User: Which surface of the bacterial EndoU nuclease domain-containing protein from Paenibacillus yonginensis does this nanobody cover?

Target: MEAKILEGQRKAPKNELIGGHSPSINNANDNFAVEVLSTNADGTKNVVFTKQFPDGNISKLKKSTLFPDSWSDDQILKSITDVGNTPAISTRLRDGATWHRATINGVEIDVIKVGDDVTSGYPTGTINASRPSGF

Starting nanobody: QVQLQESGGGLVQAGGSLRLSCAASGTISSLWSIGWYRQAPGKEREFVATILWSGTVLYADSVKGRFTISRDNAKNTVYLQMNSLKPEDTAVYYCAVHDFDDPDAKYWGQGTQVTVSS

Folding the sequences together gives this model.
């Protein structure tokens, strides 16, 4: 879960990525190639990037919104945990996943849980963003 | 409708150099990355290098410091300069173009053979 949220996780059987929202995703990191498309008012960044996997293959290109550069990975993970502890806004019918949303330090964060397990956490890039698909 | 033509392959001794070219022609509406891949006999096709439309590059660990990818926008051509070649670099090298919004490689070249003799 932490690696998925922070640096992204390979989705088998293809070279697709799930997640990847840490500001450690940047061109100084030898495993990433990153293009910044825009910077949002809350300090989050809209990017496109590719990641090199341990077997030497690279991911398909992925669009993502990254937490602000000033946020540490520990701050990101704590904030996602805190948002996931707020009351659910909605429940997805197909799998019972819950959607949680709150603003922490000026950043609106979505968290998706299945039971007690956080399966996704990301900045929305704007206040009052659209509902996630299926919620 | 993009066509990719690789060139520059050949036989070279270990420690030598080759420069591969990938010329793109036809309609290119939104070319956002061009990459090089290679496939050795009996192995799966593997990533070598890619260049994003901004000029940002990524290399496989096995080629870092030896290979350099570059682009000439005026000629619609991407180059792979391969230095300090090793027998392990022997493969067919393929150029591929990736779409901006859908990361499936949509267009591949026919490949160019690189053979590095020991």
């Amino acid at each position: 879960m932490e690696a998925k949220i922070l640096e992204g996780q390979r989705k088998a059987p293809k070279n697709e990525l799930i997640g990847g929202h840490s500001p450690s995703i940047n061109n100084a990191n030898d495993n990433f190639a990153v293009e910044v498309l825009s910077t949002n008012a809350d300090g989050t960044k809209n990017v496109v990037f590719t990641k090199q996997f341990p077997d030497g293959n690279i991911s398909k290109l992925k669009k993502s919104t990254l937490f602000p550069d000033s946020w540490s990975d520990d701050q990101i993970l704590k904030s996602i945990t805190d948002v996931g502890n707020t009351p659910a806004i909605s429940t997805r019918l197909r799998d019972g996943a819950t959607w949680h949303r709150a603003t922490i330090n000026g950043v609106e964060i979505d968290v998706i849980k299945v039971g007690d397990d956080v399966t996704s956490g990301y900045p929305t890039g704007t206040i009052n963003a659209s509902r996630p698909s299926g919620f | 409708q993009v066509q990719l033509q690789e060139s520059g392959g050949g036989l070279v001794q270990a420690g030598g150099s080759l420069r591969l070219s990938c010329a793109a022609s036809g309609t290119i509406s939104s070319l956002w990355s061009i990459g090089w891949y290679r496939q050795a006999p009996g192995k799966e096709r593997e990533f070598v290098a890619t260049i994003l439309w901004s000029g940002t590059v990524l290399y496989a660990d096995s080629v870092k410091g030896r290979f350099t990818i570059s682009r000439d926008n005026a000629k619609n051509t991407v180059y792979l300069q391969m230095n300090s070649l090793k027998p392990e670099d022997t493969a067919v090298y393929y150029c591929a173009v990736h779409d901006f919004d859908d990361p499936d490689a949509k267009y591949w070249g026919q490949g160019t053979q690189v053979t590095v003799s020991s």

Model: It covers several strands and adjoining loops. CDR2 lies along the target's A33 to E35, while CDR1 and CDR3 reach the target's L37, V48 and the stretch from K60 to K63. The nanobody's framework residue F47 rests against target I58. Numbering is sequential along each chain, with no antibody scheme. All structures and binding effects here are computed, not measured.

User: Taking this nanobody as the template, what does S54N do?

Model: S54N is predicted to impair binding severely. In the template, this CDR2 serine hydrogen-bonds to target E35. The mutant has no reliable pose, so one can only infer that the longer asparagine fails to reproduce that bond among these neighbors.

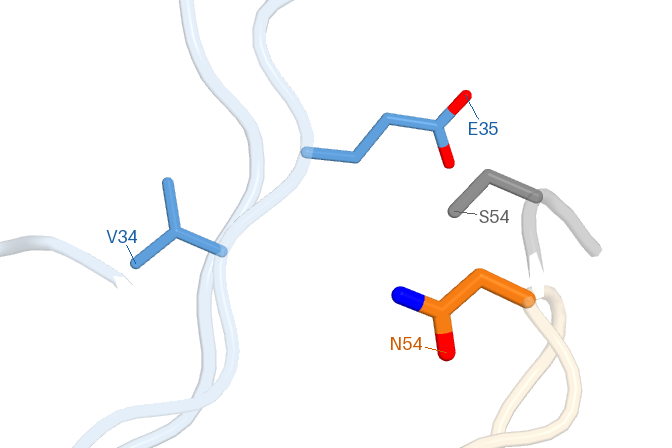
S54N near target V34 and E35, with the old side chain gray, the new one orange and target residues blue. These views use one predicted model apiece and draw its polar contacts as dashes; the discussion ignores those that don't recur across predictions.

User: What about W32D in CDR1?

Model: It underperforms in silico. The tryptophan lies against target V48, whereas the model cannot place the mutant with confidence. A small, charged aspartate is probably a poor partner for that nonpolar surface.

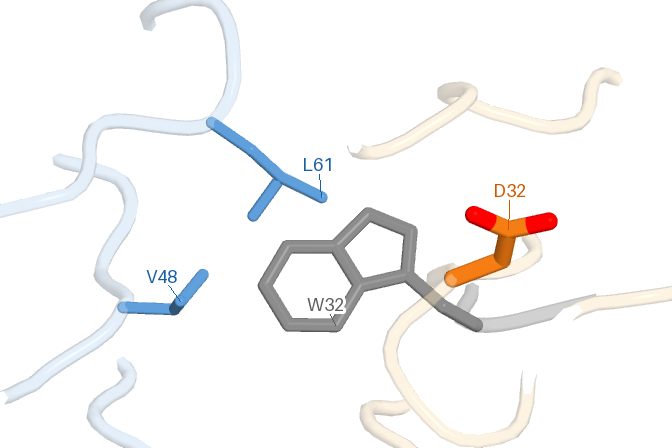
W32D with target V48 and L61.

User: And L52Q in CDR2?

Model: This mutant is much less likely to bind, by the model. The leucine covers the methyl group of target A33. No dependable pose emerges with glutamine, whose polar amide may be costly to bury there.

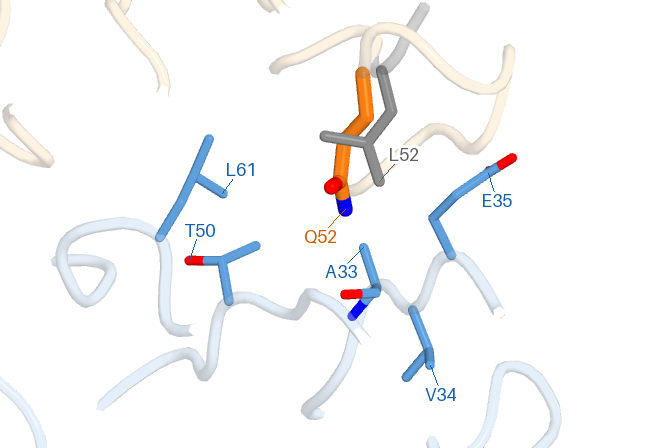
L52Q laid onto the template's pose, with target A33, V34, E35, T50 and L61.

User: How does L52Y compare with the template?

Model: L52Y is computed to be unfavorable. Its pose is also uncertain. Tyrosine offers plenty of nonpolar surface, so its rigid ring may simply not fit where leucine meets target A33.

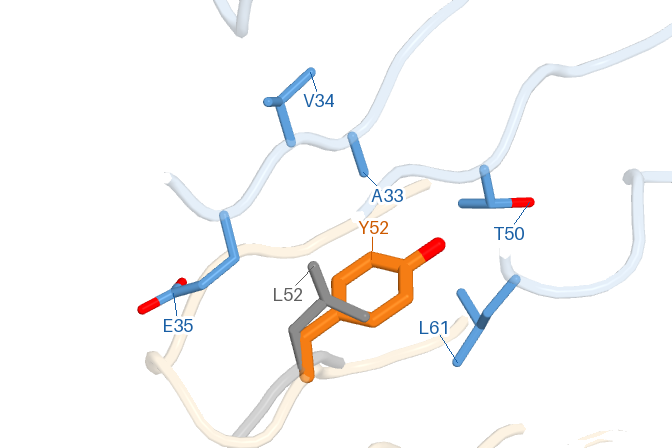
L52Y overlaid on the template's pose, beside target A33, V34, E35, T50 and L61.

User: What happens with F100W in CDR3?

Model: It performs on a par with the template in silico. Tryptophan touches target L37, V48 and K63 just as phenylalanine does, although the nanobody's P103 loses contact with target L61. This patch seems to accept either aromatic ring, and the template keeps F100.

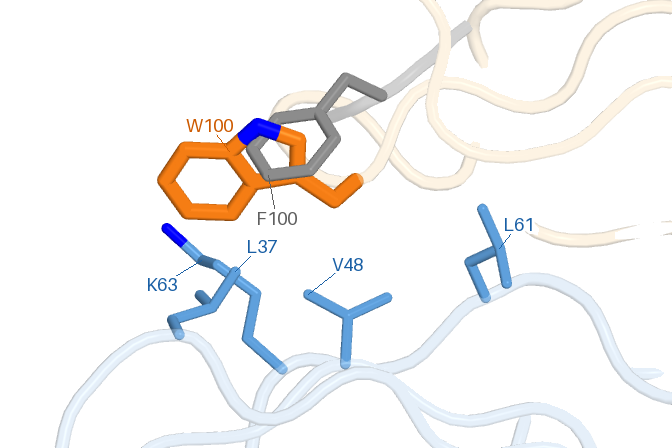
F100W among target L37, V48, L61 and K63.

User: And V57L in CDR2?

Model: The model predicts that it greatly impairs binding. The valine only grazes target A33, and the mutant cannot be positioned reliably. So light a contact does not explain the result, though the larger leucine might disturb the loop's shape.

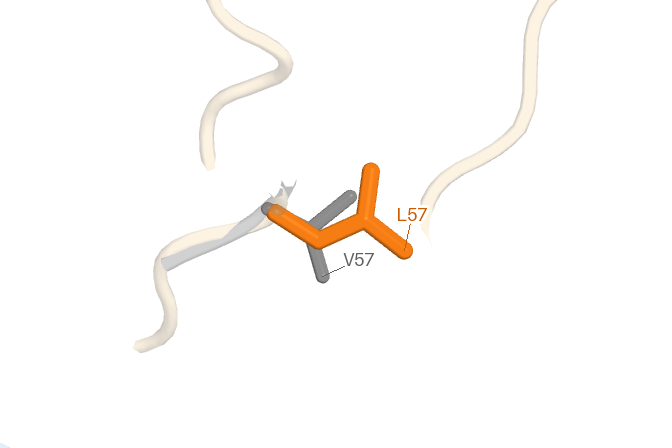
V57L laid onto the template's pose, with no target residue close enough to draw.

User: What does T56A do next door?

Model: T56A outperforms the template by a wide margin in silico. Threonine presses against target A33, while alanine only brushes target N27, A33 and V34. The nanobody's L52 gains contact with target E35, and its L58 shifts from target A33 to N31 and F32, though its P103 loses target L61. The smaller side chain plausibly lets CDR2 settle better along the strand. This mutant becomes the template.

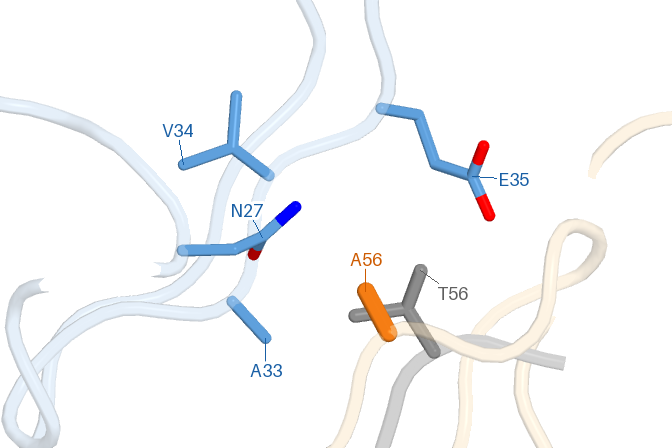
T56A with target N27, A33, V34 and E35.

User: On that template, how does L58Q fare?

Model: It is computed to be highly unfavorable. This CDR2 leucine lies against target N31, F32 and Q52. Glutamine hydrogen-bonds to target T50 and the backbone of N31, and touches target F32, A33 and I58. The nanobody's H98 also gains contact with target L61. The new bonds may not repay the cost of stripping water from an amide.

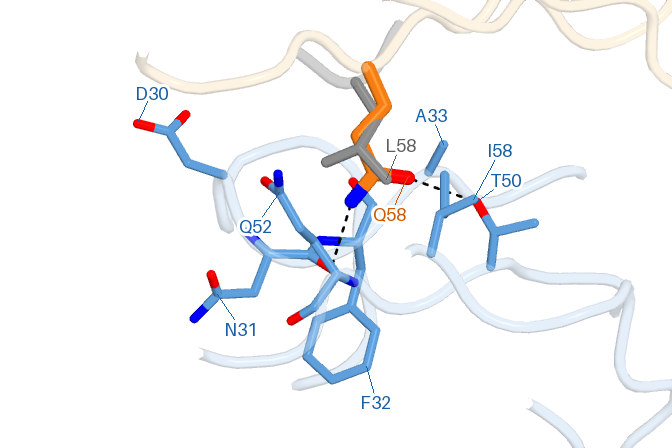
L58Q amid target D30, N31, F32, A33, T50, Q52 and I58.

User: What about V57A?

Model: Predicted binding is essentially unchanged. Both side chains just skim target F32 and A33. Elsewhere, the nanobody's T50 meets target I58, its F100 backbone hydrogen-bonds to target K60, and its P103 reaches target K14, without net benefit. Position 57 seems to tolerate shrinking better than growth. The template keeps valine.

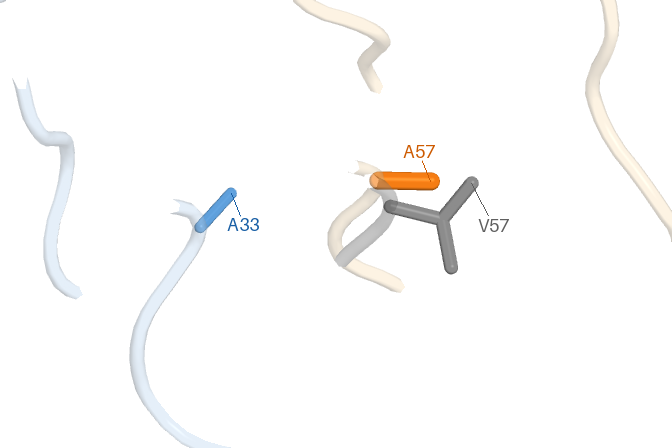
V57A near target A33.

User: And Y59W, also in CDR2?

Model: Y59W is computed to be neutral. Tyrosine hardly reaches target Q52, and the mutant hydrogen-bonds to that residue through its backbone, while the nanobody's L52 loses target E35. A backbone bond needs no particular ring, so tryptophan appears to add little and is not retained.

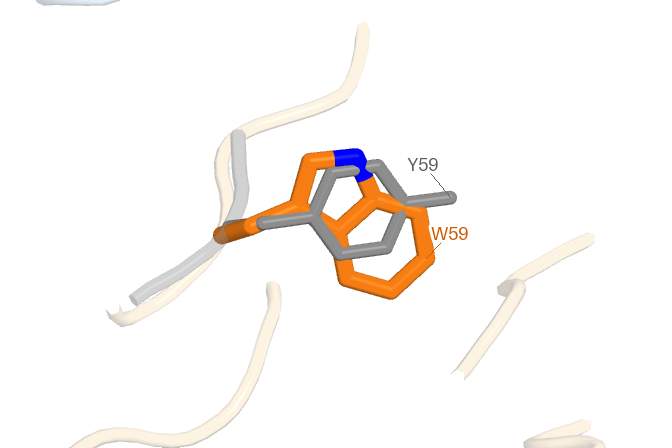
Y59W, with no target residue near enough to draw.

User: What does L52S/Y59E/P103D do?

Model: The combination is far less likely to bind, by the model. In the template, L52 spans target A33, V34 and E35, while Y59 and P103 lightly touch target Q52 and K60, respectively. The mutant has no trustworthy pose. Losing the leucine's nonpolar surface is a plausible cause, but the mutations cannot be separated.

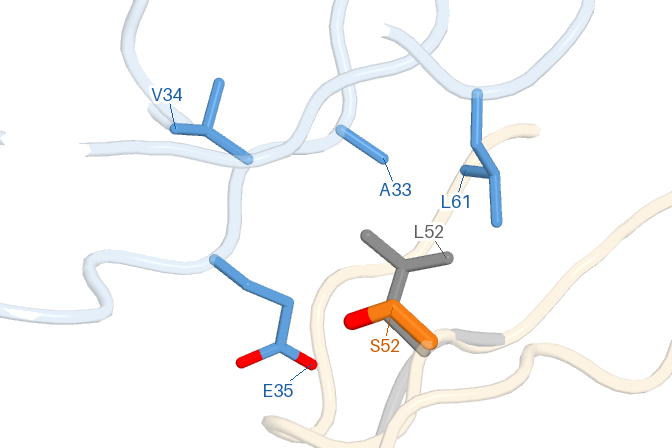
L52S laid onto the template's pose, with target A33, V34, E35 and L61.

User: How about L52Y now that T56A is present?

Model: It underperforms badly in silico. Leucine's fit along target A33 to E35 again gives way to an uncertain pose. Trimming position 56 apparently does not make room for the ring.

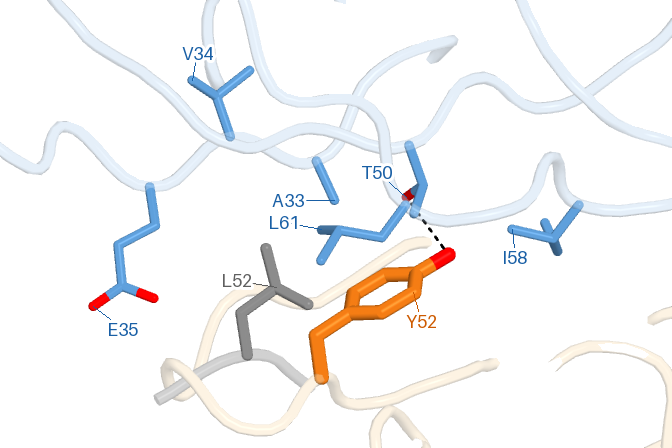
L52Y with target A33, V34, E35, T50, I58 and L61.

User: And L31N/L58F/F100D?

Model: Together they are predicted to impair binding sharply. The template's L31, in CDR1, touches target L37. Its L58 meets target N31, F32 and Q52, and its F100 covers target V48, L61 and K63. The model finds no convincing pose for the mutant. Polar replacements at 31 and 100 could forfeit hydrophobic contact, and the ring at 58 could crowd the strand, but none can be singled out.

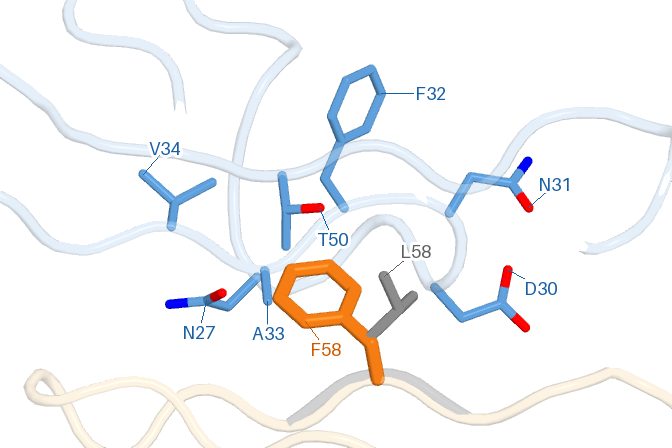
L58F overlaid on the template's pose, with target N27, D30 to V34, and T50.

User: What about W53R/S54N/K106R?

Model: This set is predicted to improve binding greatly. In the template, the backbone of W53 and both the backbone and side chain of S54 hydrogen-bond to target E35. Now R53 lies against E35 and forms a salt bridge with it, while N54 touches E35 and hydrogen-bonds to the backbone of target V34. Neither lysine nor arginine at 106, in CDR3, contacts the target steadily. The nanobody's W32 gains contacts with target L37, V48 and L61, and its L52 loses E35.

Arginine may satisfy the glutamate and free asparagine to bond elsewhere, but no mutant isolates that effect. S54N alone is unfavorable in the starting design, so its effect seems to depend on context. All three mutations enter the template.

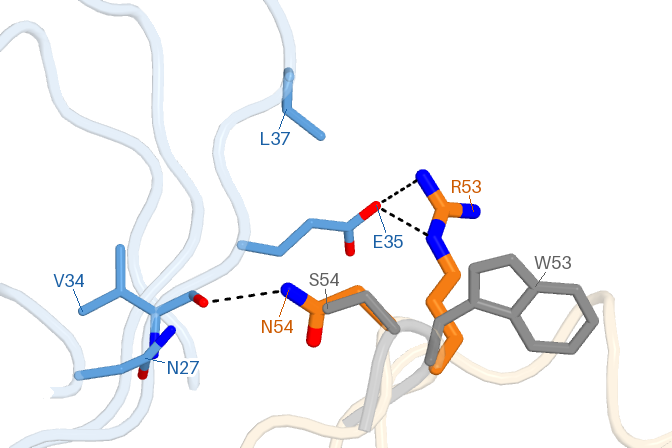
S54N and W53R with target N27, V34, E35 and L37.

User: How does H98D in CDR3 compare with this template?

Model: It is about equally likely to bind, by the model. Histidine nestles against target T50, I58 and L61 and hydrogen-bonds to the backbone of target S59, while aspartate only grazes L61. The nanobody also loses D99's backbone bond to target L61, F100's contact with target V48 and D102's salt bridge to target K60. Its D104 comes close to the like-charged target E16. The contacts do not explain why all this costs so little. H98 stays.

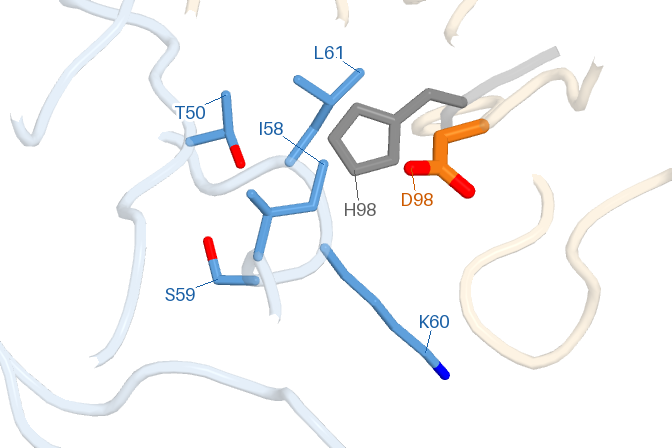
H98D with target T50, I58, S59, K60 and L61.

User: And D101Q?

Model: The model predicts no appreciable change in binding. Either side chain makes only glancing contact with target K60, so the charge at this CDR3 position probably contributes little. The template keeps D101.

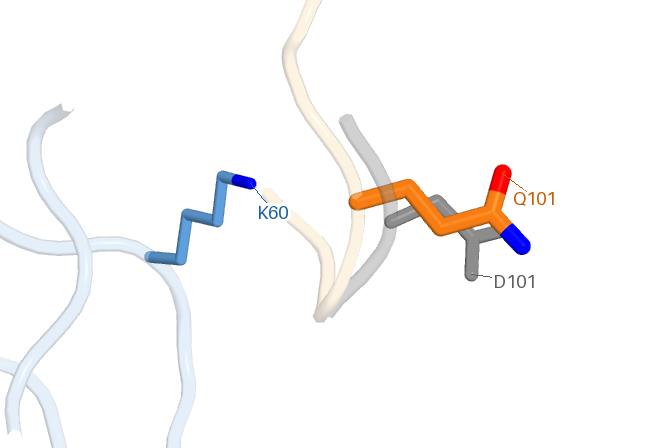
D101Q beside target K60.

User: What does H98L do?

Model: It matches the template in silico and is not carried forward. Leucine preserves histidine's contacts with target T50, I58 and L61 but lacks the hydrogen bond to target S59. As with aspartate, that bond appears dispensable.

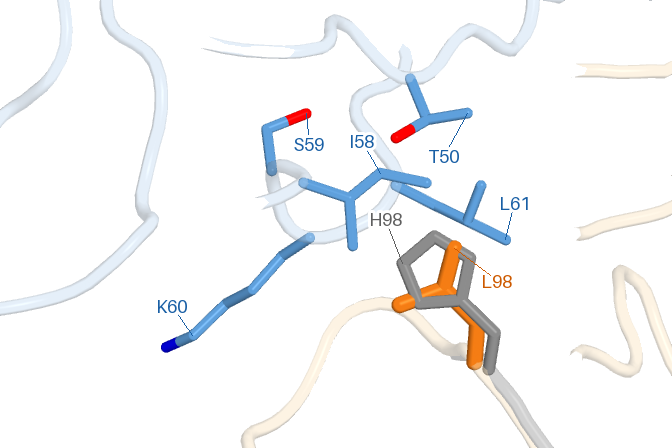
H98L among target T50, I58, S59, K60 and L61.

User: Which design comes out best overall?

Model: The W53R/S54N/T56A/K106R mutant, which far outperforms the starting nanobody in silico and has a confidently predicted interface.

Its sequence: QVQLQESGGGLVQAGGSLRLSCAASGTISSLWSIGWYRQAPGKEREFVATILRNGAVLYADSVKGRFTISRDNAKNTVYLQMNSLKPEDTAVYYCAVHDFDDPDARYWGQGTQVTVSS

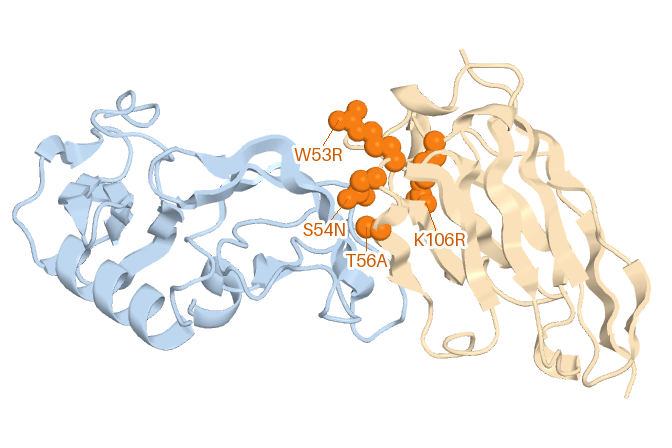
The whole final complex, with the target pale blue, the nanobody pale orange and the side chains that differ from the start as orange spheres.

User: So what does this target want from a binder?

Model: The predictions favor a CDR2 that fits closely along the target's N31 to E35. That means leucines at nanobody positions 52 and 58, a small alanine at 56 over target A33, and valine or alanine at 57. R53 pairing with target E35 and N54 bonding to the target's V34 backbone are favored as part of a set with R106.

They also favor aromatic side chains over the target's hydrophobic patch of L37, V48 and L61, supplied by the nanobody's W32 and by phenylalanine or tryptophan at 100. Its F47 against target I58, D99 backbone bond to target L61 and D102 salt bridge to target K60 complete the modelled interface, though these positions are untested. Nanobody positions 59, 98 and 101 tolerate the single mutations tried.

The changes to avoid, by the model, are polar or bulky replacements at 52, glutamine at 58, leucine at 57, aspartate at 32, and asparagine at 54 on its own in the starting design.